The target was a bacterial transcriptional activator domain-containing protein from an unclassified Streptomyces.

Target sequence: MATEAMQVDVHTFTETALGVVQGYGSPLPAHLPLGLLGGEDLLPGWDEDWVLLERERLRQLRLHALDALAETLVRQGKPALALEAAWASVRTEPLRESGHRVVVSVHLAEGNLSEAVHHYQAFRRLLNEELGVEPSPQFTRMLPVHRPGRALRDRP

Starting minibinder: MRKFSKKELEFIRRYLDYSFSDYAKEFIDEIEEEGGVTREEIEEFSKYDNDFLVLFYRVLRKLRSS

Co-folded model of the target and the binder:
Amino acid sequence: MATEAMQVDVHTFTETALGVVQGYGSPLPAHLPLGLLGGEDLLPGWDEDWVLLERERLRQLRLHALDALAETLVRQGKPALALEAAWASVRTEPLRESGHRVVVSVHLAEGNLSEAVHHYQAFRRLLNEELGVEPSPQFTRMLPVHRPGRALRDRP
Amino acid sequence: MRKFSKKELEFIRRYLDYSFSDYAKEFIDEIEEEGGVTREEIEEFSKYDNDFLVLFYRVLRKLRSS
């Protein structure tokens, strides 16, 4: 059975994450929500179906909150913190495109085109190797150089 | 062709219902109606909701390993 202390931690995490995802009261400028950057899964070692469902729900909420936080931090001119939130998202689910789009967007906002392209290509290879699919057109369109030869001909 | 049990699809639908995109809901509905999904259909869907595709496979792996 879950302890009451663990249930309180889940409620606090959920309120923080929902606040970030919904945009209410934008993330505090001076502090990253530490619960979003790390933490253990709900009830580690439990295999019951309801635990698996709740664990995945919280994981998805965390992923969405980290992406929203990073996007907010870019808009606030805080790219180092934005990258930290974006990398936490990518580390949580390396195959999820949305986290990688955030990393690329931060690099582009800083004028780091080479880093953006390299990150995209690494993700594309991983995604193809693991799932046999390509990144979405939305992600590809973020970058001016996504095909061999075309980018060179289009750049005077 | 990839096939999925009715129990697996009901579990995924219940778990993801409140956070599904319209594309994801239609994808699950089509699998139930057709009894599976082809590789080409997966590739086409991934253009619209890659994040759901990743989640779908992650949840399936957990269900099949338990």

All structures and all changes in binding below were computed predictions, not measurements.

Round 1. R14K+R39I+D51P, applied to the starting binder, yielded a predicted looser binder. Binder D51 had formed a salt bridge with target R96 and hydrogen bonds to target E97 and S98. Proline could supply neither, a plausible cause, although the variant could not be placed reliably on the target. The starting design remained the template, the best design so far and the base for further substitutions.

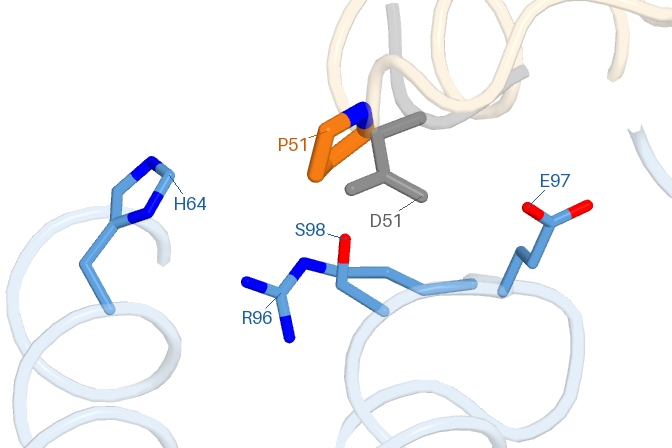
D51P overlaid on the earlier pose near target R96, E97 and S98, with the old side chain gray, the new one orange and target residues blue. The close-ups each come from a single predicted structure, whose polar contacts are dashed; some don't hold up in repeat predictions, and the text doesn't count them.

Round 2. Entry for F11I+D51S+V54K. Predicted verdict: impaired binder. In the template, F11 had rested against target D49 and L53, and V54 against target E93 and L95. No dependable pose emerged. Losing the charge at 51 or putting lysine beside a target leucine may have hurt.

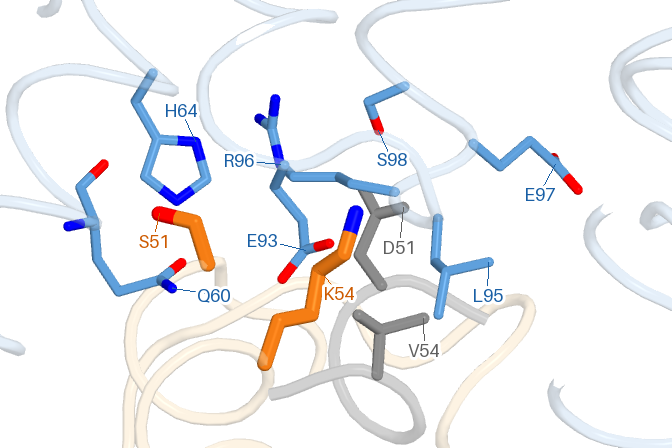
D51S+V54K overlaid on the earlier pose, near target E93, L95, R96 and S98.

Round 3. Summary line: D51H+L53M+L55I and binding to the target. Predicted direction: downward. Binder L53 had grazed target V133, and binder L55 had leaned on target Q60. The new contacts were uncertain, but this was another loss that involved removing the aspartate at 51.

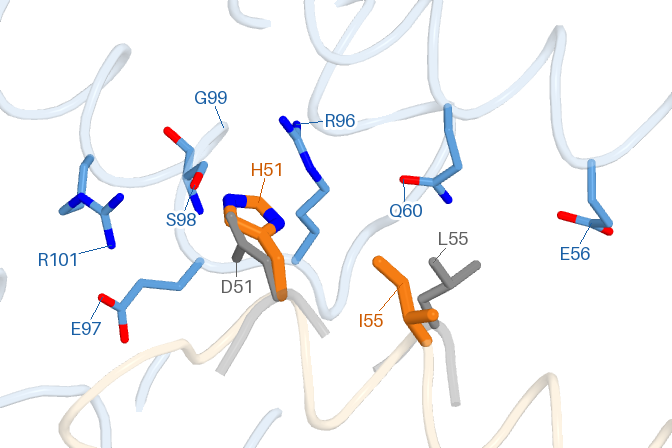
D51H+L55I overlaid on the earlier pose, near target Q60, R96 and S98.

Round 4. Versus the template, L55Q+R58Y was predicted to bind worse. Tyrosine could not reproduce the salt bridge from binder R58 to target E56, and glutamine replaced a nonpolar contact with target Q60. Either could have mattered, but the variant's placement was too uncertain to tell.

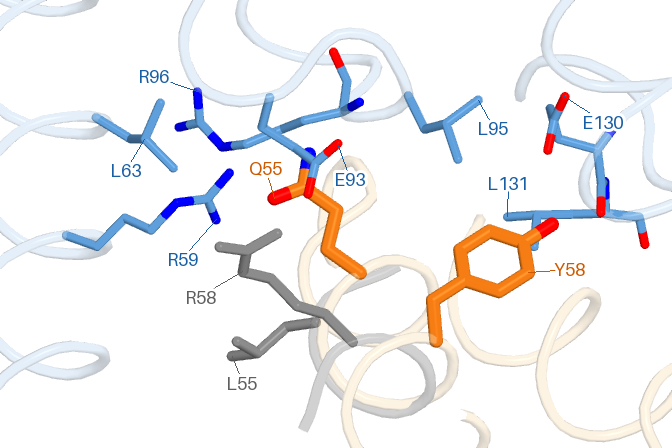
L55Q+R58Y overlaid on the earlier pose, with target R59, L63, L95 and R96.

Round 5. R39N+I42V+K47Y weakened predicted binding. The original helix 3 residues had only brushed the target: R39 at target G132, I42 at V133, and K47 at S136 and P137. Such light contacts did not explain the loss, and the variant gave no trustworthy pose.

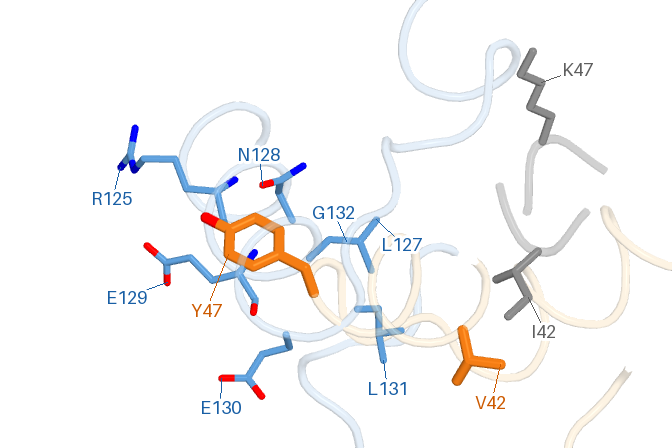
I42V+K47Y overlaid on the earlier pose, with target E130, L131 and G132.

Round 6. Variant I42W+S46T+D51L behaved in the prediction as a compromised binder. Leucine could not accept the hydrogen bonds that binder D51 had received, and larger residues at 42 and 46 may have crowded target V133. Without a reliable pose, both ideas remained inferences. The template was still the starting design.

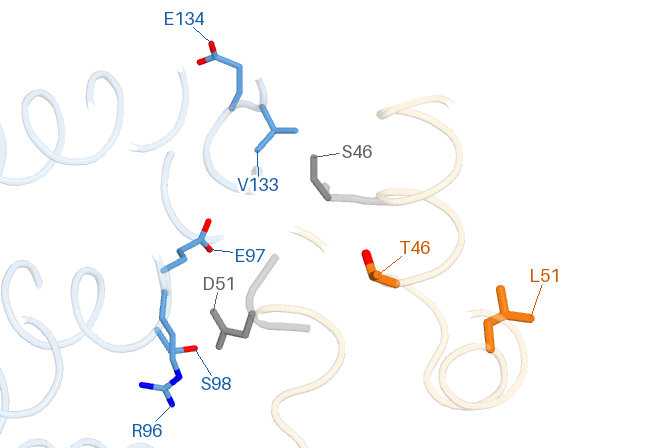
S46T+D51L overlaid on the earlier pose, near target R96, E97, S98 and V133.

Round 7. Y18F+S46A, applied to the template, yielded a predicted tighter binder. Binder position 18 still lay against target R57, and position 46 against target V133. Each substitution removed a hydroxyl, possibly lowering the cost of burying a polar group, though their effects could not be separated. Both were carried forward.

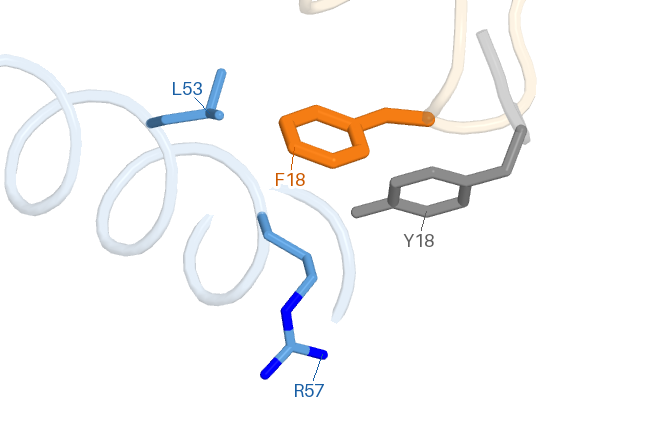
Y18F beside target L53 and R57.

Round 8. Entry for R39Q+Y57H+K62I. Predicted verdict: greatly improved binder. In the new template, R39 had hydrogen-bonded to the backbone of target G132; glutamine reached the backbone of both L131 and G132. Binder H57 kept tyrosine's contact with target L131. Binder I62 covered target L52 and L53, where lysine had met only L52.

Nearby, binder L53 gained contact with target L131, and binder L63 with target L53, although binder F11 and Y15 lost some packing. Better bonding to the loop and nonpolar cover for the target leucines plausibly shared the gain. All three substitutions entered the template.

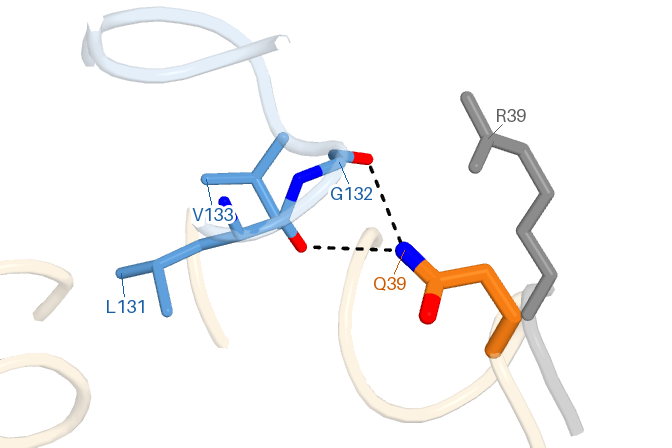
R39Q beside target L131, G132 and V133.

Round 9. Summary line: E43D+D51N+L55S and binding to the target. Predicted direction: sharply downward. Binder position 43 stayed peripheral, and N51 kept aspartate's hydrogen bonds to target E97 and S98, but without a negative charge beside target R96. Binder S55 hydrogen-bonded to target Q60 while giving up leucine's contact with target E56, which binder Y15 also lost. The new hydrogen bond apparently did not compensate for the missing charge or packing.

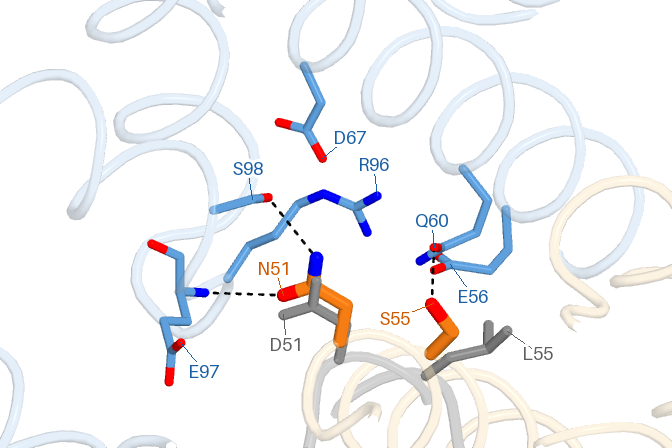
D51N+L55S among target E56, Q60, R96, E97 and S98.

Round 10. Versus the template, F20L+N50P was expected to bind worse. Binder L20 lost phenylalanine's faint contact with target H64, and the backbone of binder F18 lost its hydrogen bond to that histidine. Binder P50 sat against target E97 and S136 but lacked asparagine's hydrogen bond to E97. This round could not assign the loss to either substitution.

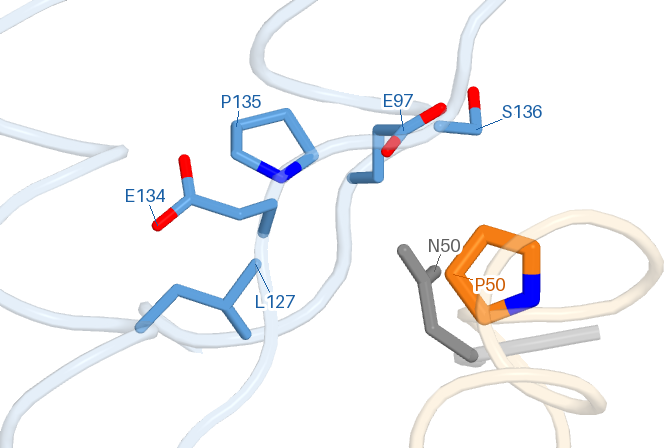
N50P near target E97 and S136.

Round 11. F18M+F20W+N50K weakened modelled binding. Binder F18 had spanned target R57, Q60, L61 and H64, whereas methionine reached only R57. Binder W20 met target H64, and K50 formed a salt bridge with target E97, but binder D51 lost its hydrogen bonds to E97 and S98. The losses seemed to outweigh the new contacts.

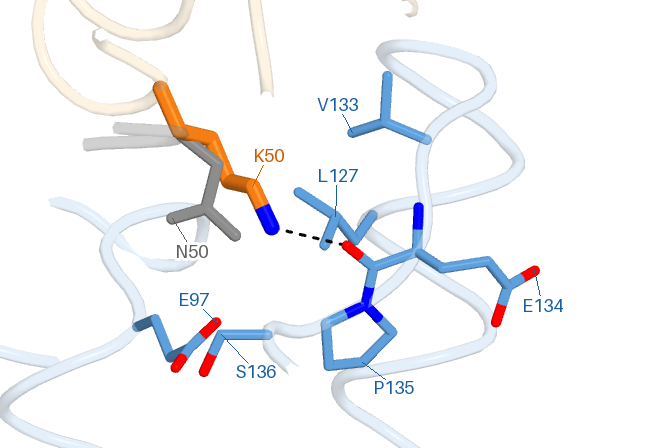
N50K near target E97 and E134.

Round 12. Variant N50P+L55H behaved as a compromised binder in the computation. Proline again gave up the hydrogen bond to target E97. Binder H55 stayed on target Q60 and hydrogen-bonded to target R96, but left target E56. Binder Y15 and F18 also lost hydrogen bonds, suggesting that helix 1 sat less well.

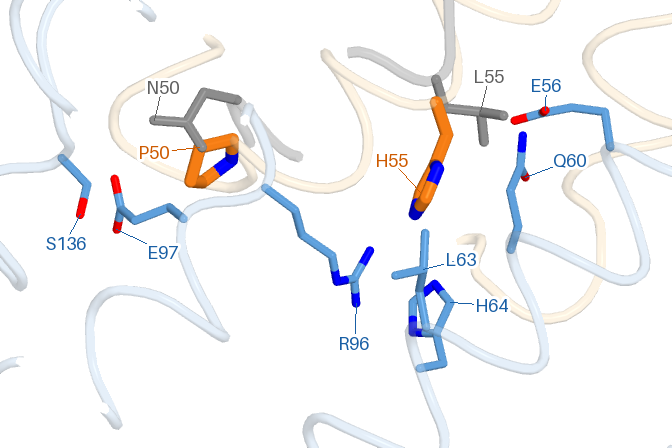
N50P+L55H with target E56, Q60, R96 and E97.

Round 13. R14K+N50P+V54A, applied to the template, yielded a binder predicted to hold more tightly. Binder K14 reached target L53, where arginine had made no lasting contact, and binder A54 touched target L95 and R96 instead of E93 and L95. Binder F11 regained target D49, and Y15 its packing against target L53. Binder P50 still lay on target E97.

N50P and R14K had both appeared in losing variants, so their value probably depended on the accompanying substitutions, and V54A was not tested alone. All three were carried forward.

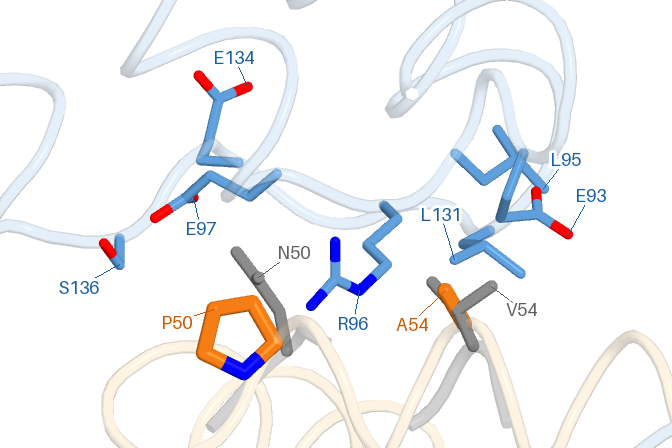
N50P+V54A with target E93, L95, R96 and E97.

Round 14. Entry for F20L+E43R+K47A. Predicted verdict: impaired binder. Binder R43 settled against target V133 and A47 kept lysine's contact with target P137, but L20 let go of target H64. Binder F11, K14 and Y15 also lost contacts around target D49 and L53. New packing by Y15 and L16 of the binder was apparently too little to offset this.

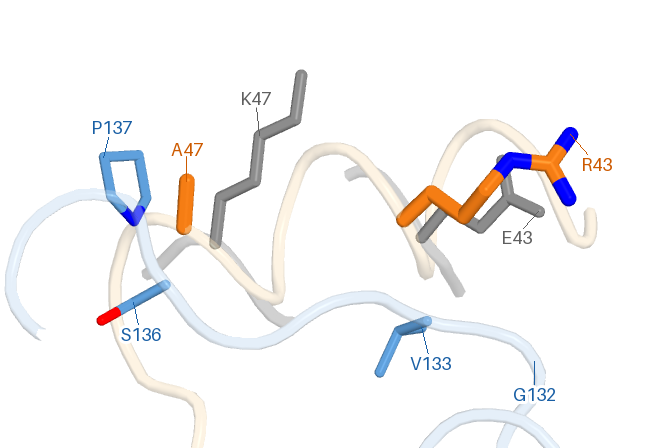
E43R+K47A with target V133 and P137.

Round 15. Summary line: L55H+S65A+S66N and binding to the target. Predicted direction: downward. Binder positions 65 and 66 had little or no contact before or after, making H55 the likelier cause. As in round 12, it hydrogen-bonded to target R96 while binder Y15 lost its bond to the backbone of target L53. Binder D51 also came close to the like charge of target D67.

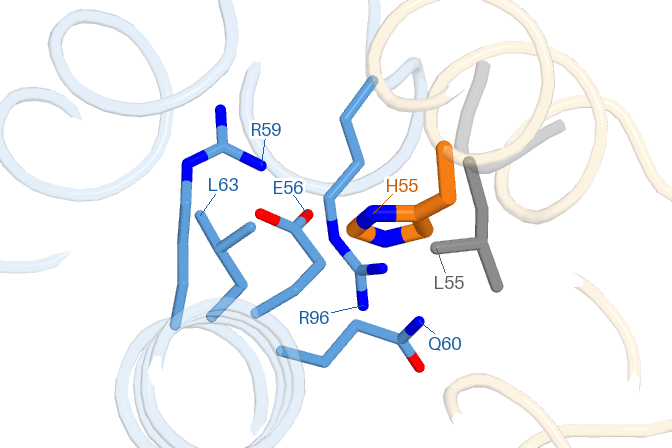
L55H among target E56, Q60 and R96.

Round 16. Versus the template, F20L+R61K was computed to bind worse. Neither residue at binder position 61 engaged the target steadily. Leucine at 20 again lost target H64, and binder F11, K14 and Y15 shed the same contacts as in round 14. The repetition pointed to F20L, without isolating it.

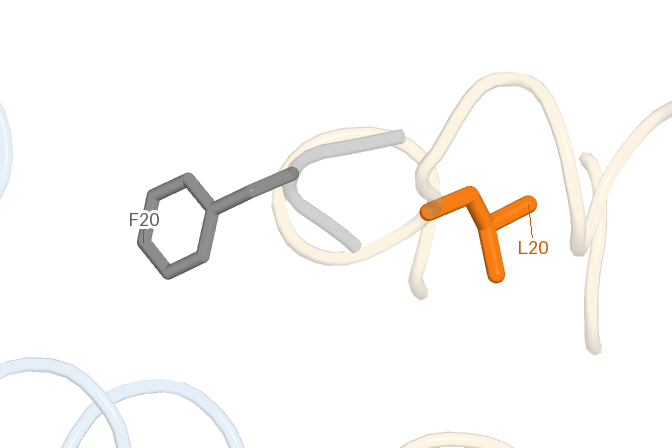
F20L with the old binder overlaid on the new pose and no target residue near enough to draw.

The best design was the round 13 template, predicted to bind far better than the start and with a confidently modelled interface. It carried R14K+Y18F+R39Q+S46A+N50P+V54A+Y57H+K62I.

Final sequence: MRKFSKKELEFIRKYLDFSFSDYAKEFIDEIEEEGGVTQEEIEEFAKYDPDFLALFHRVLRILRSS

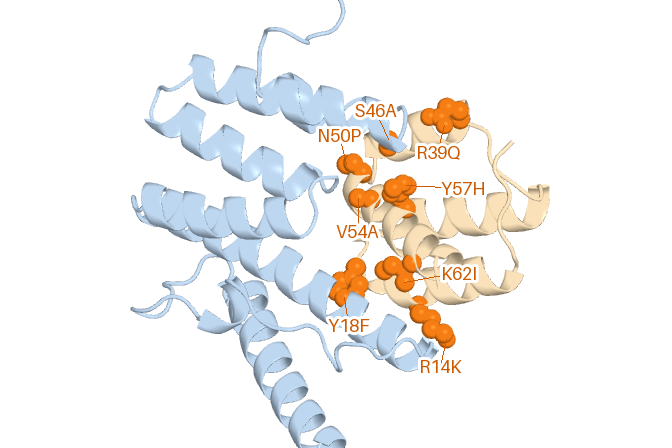
The whole final complex, with the target pale blue, the binder pale orange and side chains that differ from the start as orange spheres.

Overall, the predictions favored a binder with a polar anchor surrounded by nonpolar packing. On helix 4, aspartate at 51 paired with target R96 and hydrogen-bonded to E97 and S98, leucine at 55 lay on target Q60, and arginine at 58 paired with target E56. Every variant that replaced one of these fared worse, though always alongside other substitutions.

The predictions also favored aromatic residues at binder positions 11, 15, 18 and 20, lining the target's helical stretch from D49 to H64, with binder K14 and I62 covering target L53 and L52. Facing the target loop from L131 to V133, the favored set was a glutamine at 39 to bond with the backbone, a small alanine at 46, and leucine at 53 and histidine at 57 for packing. Compact P50 and A54 suited the binder surface around its anchor, at least in combination.

The changes to avoid, on these predictions, were removing the charge at binder position 51, even with asparagine, making 55 polar, and giving up the aromatic ring at 18 or 20. A new hydrogen bond or salt bridge repeatedly failed to improve predicted binding when the anchor or the aromatic contacts were disturbed.